# Substitutions in an antibody Fv against a CDI immunity protein

The target is a CDI immunity protein domain-containing protein from Bacillales.

Target sequence, possibly a single domain: MDNEIYYVKDTQEKVKNMEAYYNTLGYGYFLEALNEFKNGKGFGIGYTSCYFATECTPNDEEYFGDTGVNFTTTPPVTGTEVHSIVDYKVFFEYLLKIAQEYLSIFPEDKLIVEGDLAQIKKRLGIEIRK

Starting Fv, numbered sequentially along each chain: VH: EVQLQQSGTVLARPGASVKMSCKASGYTFTNYLMHWVKQRPGQGLEWIGTIWPFQGLISYNQKFKGKAKLTAVTSASTAYMEVSSLTNEDSAVYYCTRTDGVPKTRDNYWGQGTSVTVSS VL: DVLMTQTPLSLPVSLGDQASISCRSSQSISRIPPGRGLEWYLQKPGQSPKLLIYKATDRASGVPDRFSGSGSGTDFTLKISRVEAEDLGVYYCFQGRGNHTFGGGTKLEIK

Co-folded model of the target and the binder:
């Protein structure tokens, strides 16, 4: 039965699943995903997606708590539905890494990417280095 | 600009198979899921299955496993569906439809439908 | 499989009326990812279905603001604030997590 959801507990497995998500986005969808993130919305393509806790209320089936970002992969890519929930700090630090990689190839998008990252950071309430 | 052009009307005998096509244009074919939907005359919509041409991954409605077969030819930007062992209940309009994962500009594009009539 | 039940089956209205269509699922369903969320479609006579609402509440491109969607869990609603002649047809709700299922349809027709 494919009714079960696997909630990843291991931090390194969560990071691998985030990496798989961004690999699926590639460079072609990165700016679109970033724009949705700055508006507090997740983004998905094919069988992989993410969504923010703030998109849900406790009555929603997809609710996973009041904070964090849930990275999901579904069949047929995986045998069961896989959920990798990370806090906003882990989410944003990984996003910064991916953005740096993107900008190394597409430096002309620097203003857009950095502007979106600043708005995402502000929306998520993340304190950068003091 | 995005178009899904489906193949023409099919008249078929019981027990035969039909393979219909859905030619995509105006977008990168491999980037999006392609779905197939059945509609019997005067009735509602029923999902048959989904193909992701990027990796050839397929998900079927359990009801249609063994009845429908989804394929795609990426070089021709064309999705195909074959319906086998035809019966009167397979007489329907079959749609292909593309969805995307872009929430704020979400557009679903539908083909015009392929009418299949199975004569007893 | 998730059963999607629409009510009413037929909804006769006068032009300019408010219309409300209900979609109830046999089990709690997602309105947003993972997968496709809760969607609403309109199929006009002789045409392919067209997306109206996705993520239960968000209007598709070109859909007038008189259409609004709401709900979560097992109960979802599509509202039309002022029905126009171009709104006639059959409305379907849809859930797209796991097995995809459509509701049975609601025919909107003028009295």

Every structure and every verdict on binding here comes from prediction, not measurement.

## 1. Heavy P103N

This CDR-H3 variant scores about level with the starting design. Heavy Pro103 rests against target Glu36, whereas asparagine forms a hydrogen bond to the backbone of target Gly44. One contact appears to offset the other, and the starting design remains the baseline.

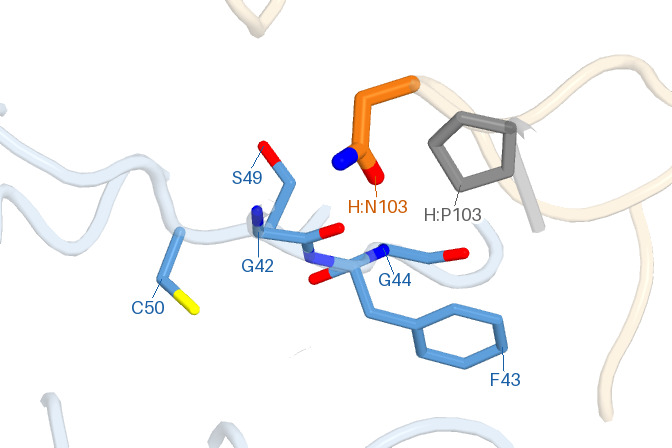
Heavy P103N near target Phe43, Gly44 and Ser49, with the old side chain gray, the new one orange and target residues blue. The close-ups each come from a single predicted structure, whose polar contacts are dashed; the discussion ignores those that don't recur across predictions.

## 2. Heavy L33V/I58L

The modelled interface deteriorates sharply with this pair. In the baseline, heavy Leu33 of CDR-H1 lies against target Gly46 and Tyr47, while heavy Ile58 of CDR-H2 only grazes target Pro76. The variant cannot be placed reliably on the target, so its contacts are unknown. Valine may be too short for this site, but the two substitutions cannot be separated.

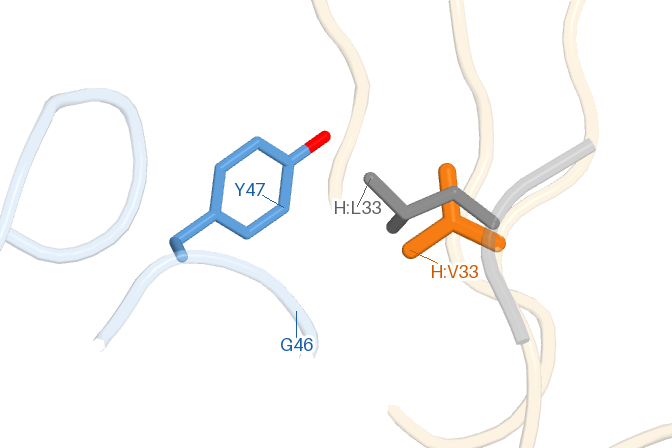
Heavy L33V, superimposed on the baseline pose, beside target Gly46 and Tyr47.

## 3. Heavy G101I

Isoleucine at this CDR-H3 position is predicted to boost binding greatly. The glycine hardly reaches target Gly44, but heavy Ile101 packs against target Tyr29 and Ile45 and forms a backbone-to-backbone hydrogen bond with Gly46. A branched, nonpolar side chain plausibly buries surface while steadying the loop.

The pose shifts, bringing heavy Val102 onto target Tyr29 and heavy Lys104 onto target Glu32, while heavy Asn31 and Leu33 lose their packing. This variant becomes the baseline.

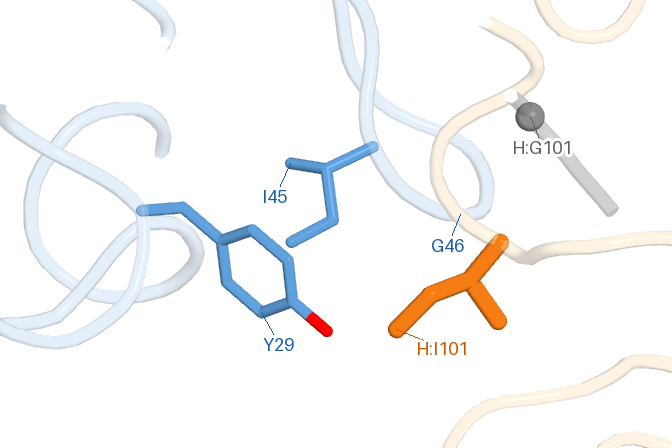
Heavy G101I with target Tyr29, Ile45 and Gly46.

## 4. Light P33G/G35N

The predicted effect of these CDR-L1 substitutions is positive. Removing light Pro33 gives up packing against target Gly44 and Ser49 and a backbone hydrogen bond to Ser49. Light Asn35, however, hydrogen-bonds to target Glu81, where glycine had no lasting partner.

Elsewhere, light Gln27 bonds to target Asn3, light Ile32 meets target Glu55, and heavy Leu33 returns to target Tyr47. An amide suits a carboxylate, and glycine may let the loop settle, though neither can be credited alone. Both are carried forward.

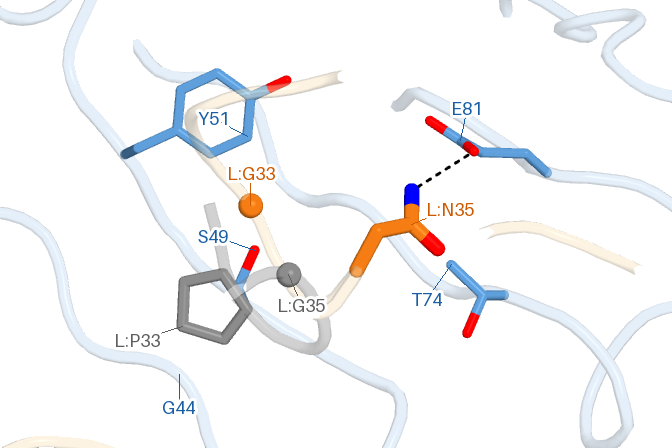
Light P33G/G35N with target Gly44, Ser49, Tyr51 and Glu81.

## 5. Heavy I101R/light S30K

This variant scores far below the baseline. Heavy Arg101 keeps neither the isoleucine's packing against target Ile45 nor its backbone bond to Gly46, and neighbouring heavy Val102 leaves target Tyr29, Phe43 and Ile45. Light Lys30 makes closer contact with target Glu62, and heavy Asn31 engages target Tyr29, but these gains apparently cannot replace the nonpolar contacts of CDR-H3.

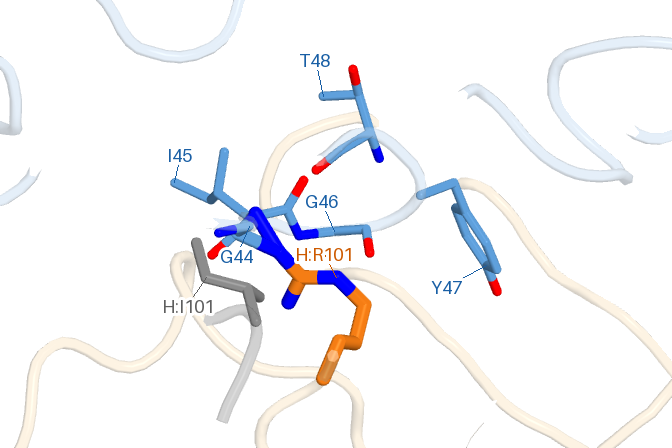
Heavy I101R beside target Gly44, Ile45 and Gly46.

## 6. Heavy S59D/V102A

Together these substitutions are predicted to impair binding severely. Heavy residue 59 touches target Pro76 as either serine or aspartate. Heavy Ala102, by contrast, only brushes the surface where valine covers target Tyr29, Phe43 and Ile45. Heavy Ile101 also loses its backbone bond, and light Pro34 comes away from target Thr48 and Ser49. Lost nonpolar bulk is a likely cause, although the added charge may contribute.

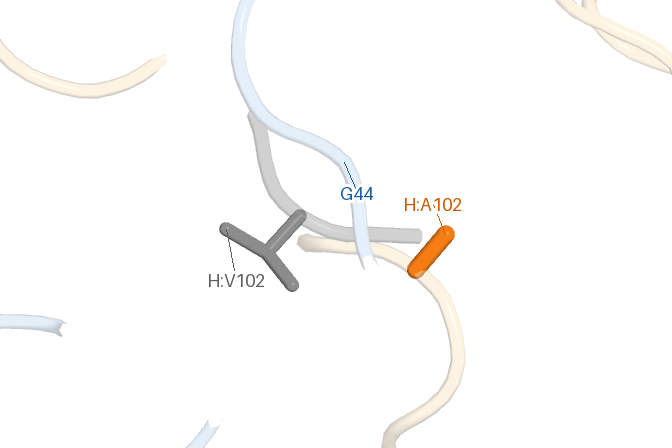
Heavy V102A next to target Gly44.

## 7. Light S28M

Methionine here is predicted to diminish binding. Light Ser28 in CDR-L1 sits against target Glu61, whereas the longer side chain only skims Asn59 and Glu61. Light Pro34 again loses target Thr48 and Ser49, suggesting that a small polar residue at this acidic edge helps seat the rest of the loop.

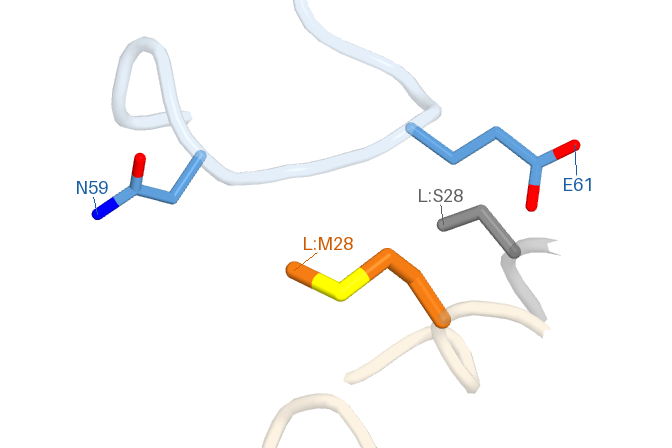
Light S28M with target Asn59 and Glu61.

## 8. Heavy L57F/K104Y

The predicted effect is strongly negative. In CDR-H2, heavy Phe57 contacts target Pro76 and Val77 in place of the leucine's partner, Tyr47. Heavy Tyr104 finds no stable contact, forfeiting the lysine's salt bridges to target Glu32 and Glu36. Light Gln27 and Ile32 lose hydrogen bonds as well. Removing a positive charge beside two helical glutamates is probably costly, but its share is not isolated.

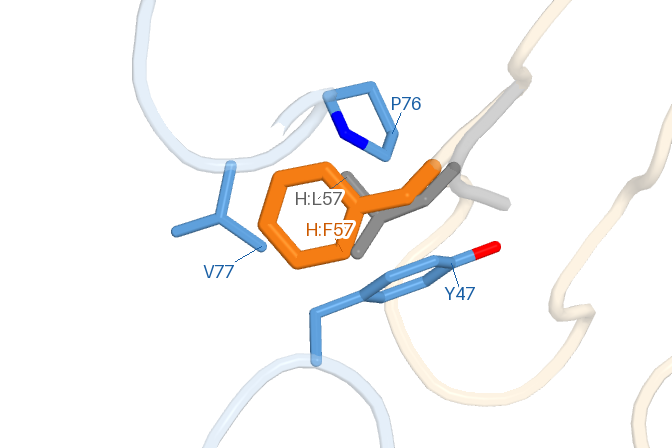
Heavy L57F among target Tyr47, Pro76 and Val77.

## 9. Heavy I58V/light G33S

The variant scores below the baseline. Heavy residue 58 stays at the fringe of target Pro76. Light Ser33 recovers contact with target Gly44 and a backbone bond to Ser49, yet light Ile32 loses target Glu55 and Cys56, and light Pro34 loses target Thr48. Glycine at light 33 may therefore serve mainly to let its neighbours fit, although the heavy substitution could also matter.

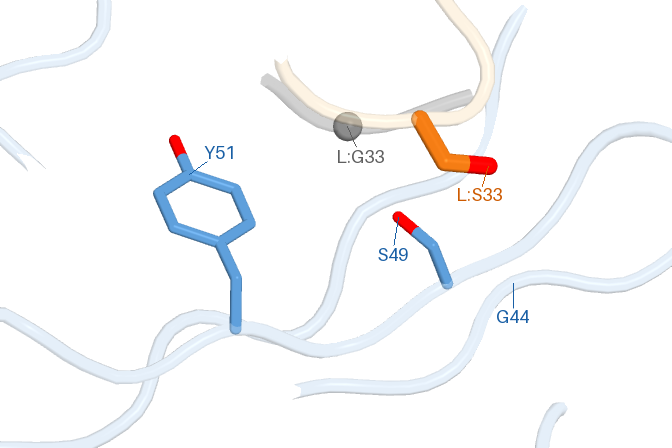
Light G33S with target Gly44, Ser49 and Tyr51.

## 10. Light I32L/R97Y

With these substitutions the modelled interface deteriorates greatly. Light Leu32 still lies against target Tyr51 and Glu55, but loses Cys56 and touches Glu62 without the former backbone bond. In CDR-L3, light Tyr97 packs against and hydrogen-bonds to target Glu81, whereas arginine forms salt bridges with both Glu61 and Glu81. Light Asn35 also loses its bond to target Glu81. A neutral ring seems a poor substitute between two acids, though the leucine may share responsibility.

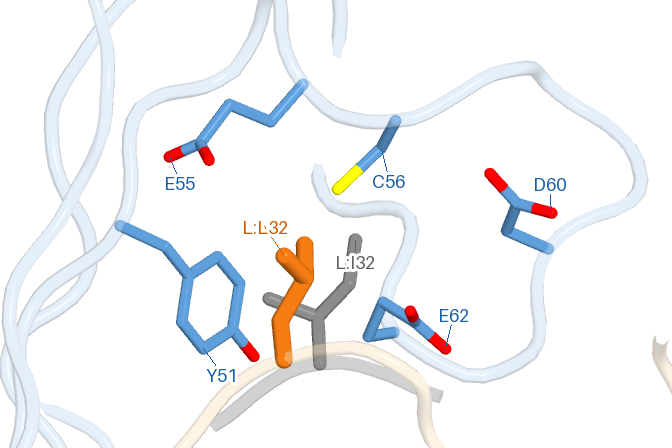
Light I32L near target Tyr51, Glu55, Cys56 and Glu62.

## 11. Heavy L57F/light S30H

This combination is predicted to diminish binding substantially. The local contacts do not explain why: heavy Phe57 keeps target Tyr47 while adding Pro76 and Val77, and light His30 settles against target Glu62. The cost may lie with adjacent light Arg31, which loses its salt bridge to target Asp60 and its hydrogen bonds to Glu55 and Glu62.

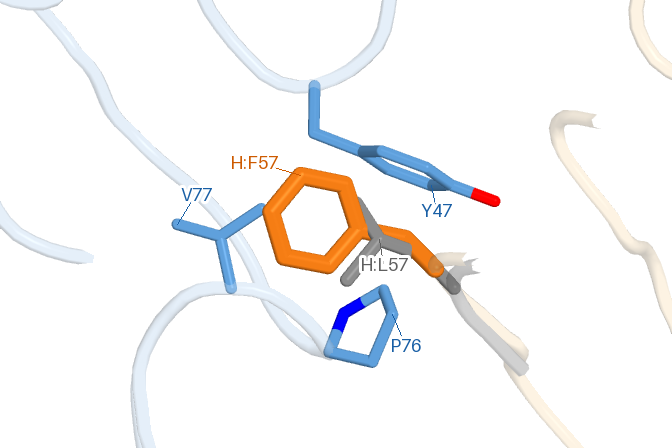
Heavy L57F beside target Tyr47, Pro76 and Val77.

## 12. Heavy L57R/V102Y

The pair scores far below the baseline. Heavy Arg57 contacts target Val77 instead of Tyr47. Heavy Tyr102 packs against target Gly42, Phe43 and Tyr51 and hydrogen-bonds to Gly44 and Glu55, but gives up Tyr29 and Ile45. The pose shifts, heavy Ile101 loses its backbone bond, and light Pro34 leaves target Thr48 and Ser49. The large ring may gain its contacts at the expense of the surrounding fit.

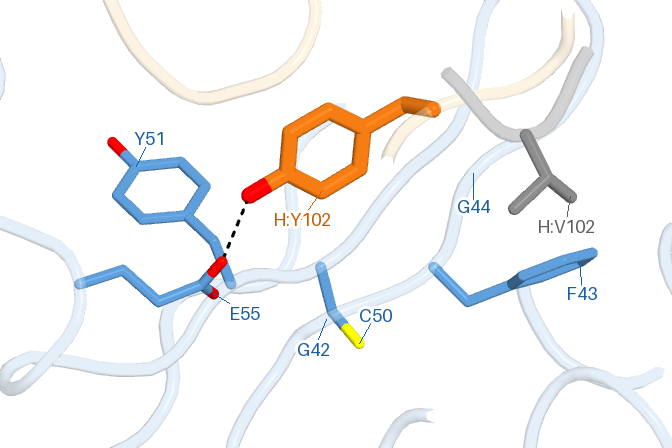
Heavy V102Y with target Gly42, Phe43, Gly44, Tyr51 and Glu55.

## 13. Heavy I101R

On its own, this substitution has a strongly negative predicted effect. Heavy Arg101 forms a salt bridge with target Glu32 and touches Phe43, abandoning Ile45 and the backbone bond to Gly46. Heavy Val102 again loses target Tyr29 and Phe43. Arginine thus does the damage even without light S30K, probably by drawing CDR-H3 off its nonpolar seat.

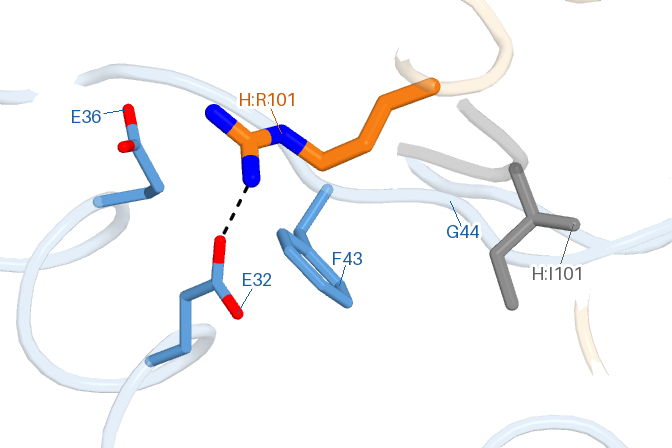
Heavy I101R near target Glu32, Glu36 and Phe43.

## 14. Heavy L33F/T105K

The modelled interface improves with this pair. Heavy Phe33 covers target Gly46 as well as Tyr47, and heavy Lys105 forms a salt bridge with target Glu32, where threonine had no consistent contact. Heavy Lys104 relinquishes target Glu32, keeps Glu36 and gains packing against Phe43. A flat ring suits the exposed backbone of a glycine, and each glutamate now has its own lysine, so either substitution could contribute. Both enter the baseline.

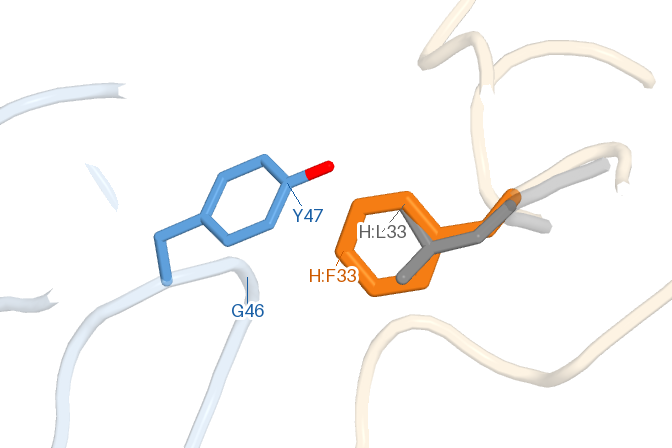
Heavy L33F with target Gly46 and Tyr47.

## 15. Heavy F33A

Alanine is predicted to impair binding severely. The ring that covers target Gly46 and Tyr47 is gone, and no dependable pose emerges. This isolated substitution agrees with the earlier valine variant in suggesting that heavy 33 needs bulk, and the phenylalanine is retained.

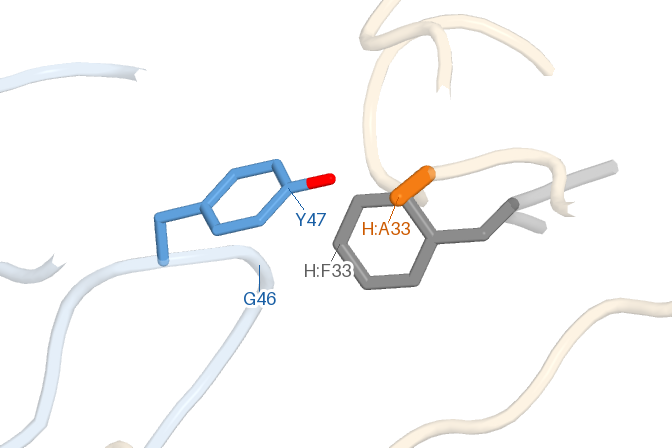
Heavy F33A, superimposed on the baseline pose, beside target Gly46 and Tyr47.

## The final design and what the target wants

The best design is variant 14, carrying heavy L33F/G101I/T105K and light P33G/G35N. It scores far above the starting design, and its interface is predicted with confidence.

Final sequence: VH: EVQLQQSGTVLARPGASVKMSCKASGYTFTNYFMHWVKQRPGQGLEWIGTIWPFQGLISYNQKFKGKAKLTAVTSASTAYMEVSSLTNEDSAVYYCTRTDIVPKKRDNYWGQGTSVTVSS VL: DVLMTQTPLSLPVSLGDQASISCRSSQSISRIGPNRGLEWYLQKPGQSPKLLIYKATDRASGVPDRFSGSGSGTDFTLKISRVEAEDLGVYYCFQGRGNHTFGGGTKLEIK

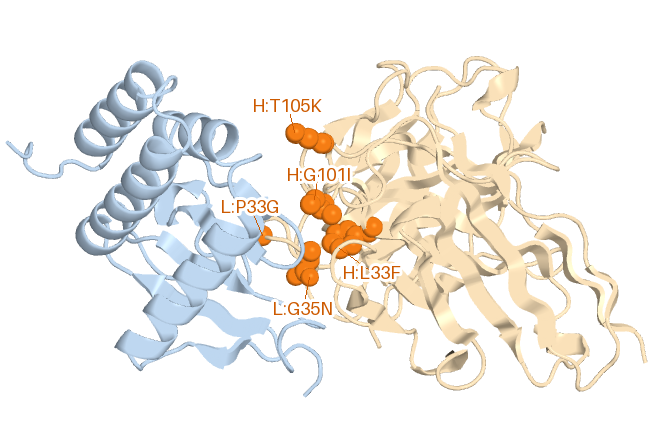
The final complex, with the target pale blue, the binder pale orange and side chains that differ from the start as orange spheres.

The predictions favor a nonpolar centre over target Tyr29 and the stretch from Phe43 to Tyr47. Heavy Ile101, the one gain traced to a single substitution, and heavy Val102 supply branched side chains there. Heavy 33 calls for a large hydrophobic residue, alongside heavy Leu57 and the untested heavy Trp52.

Around this centre, they favor positive charges and hydrogen-bond donors facing the target's acids: heavy Lys104 and Lys105 at Glu36 and Glu32, light Arg31 at Asp60, light Arg97 at Glu61 and Glu81, and light Asn35 at Glu81. Small residues at light 28, 30 and 33 appear to keep light Arg31, Ile32 and Pro34 seated, although much of this evidence comes from paired substitutions.

The predictions disfavor shrinking heavy 33, arginine at heavy 101 and methionine at light 28. Less certainly, they disfavor resizing heavy 102, enlarging heavy 57, or removing the charge at heavy 104 or light 97. A new contact tends not to pay when it dislodges those of its neighbours.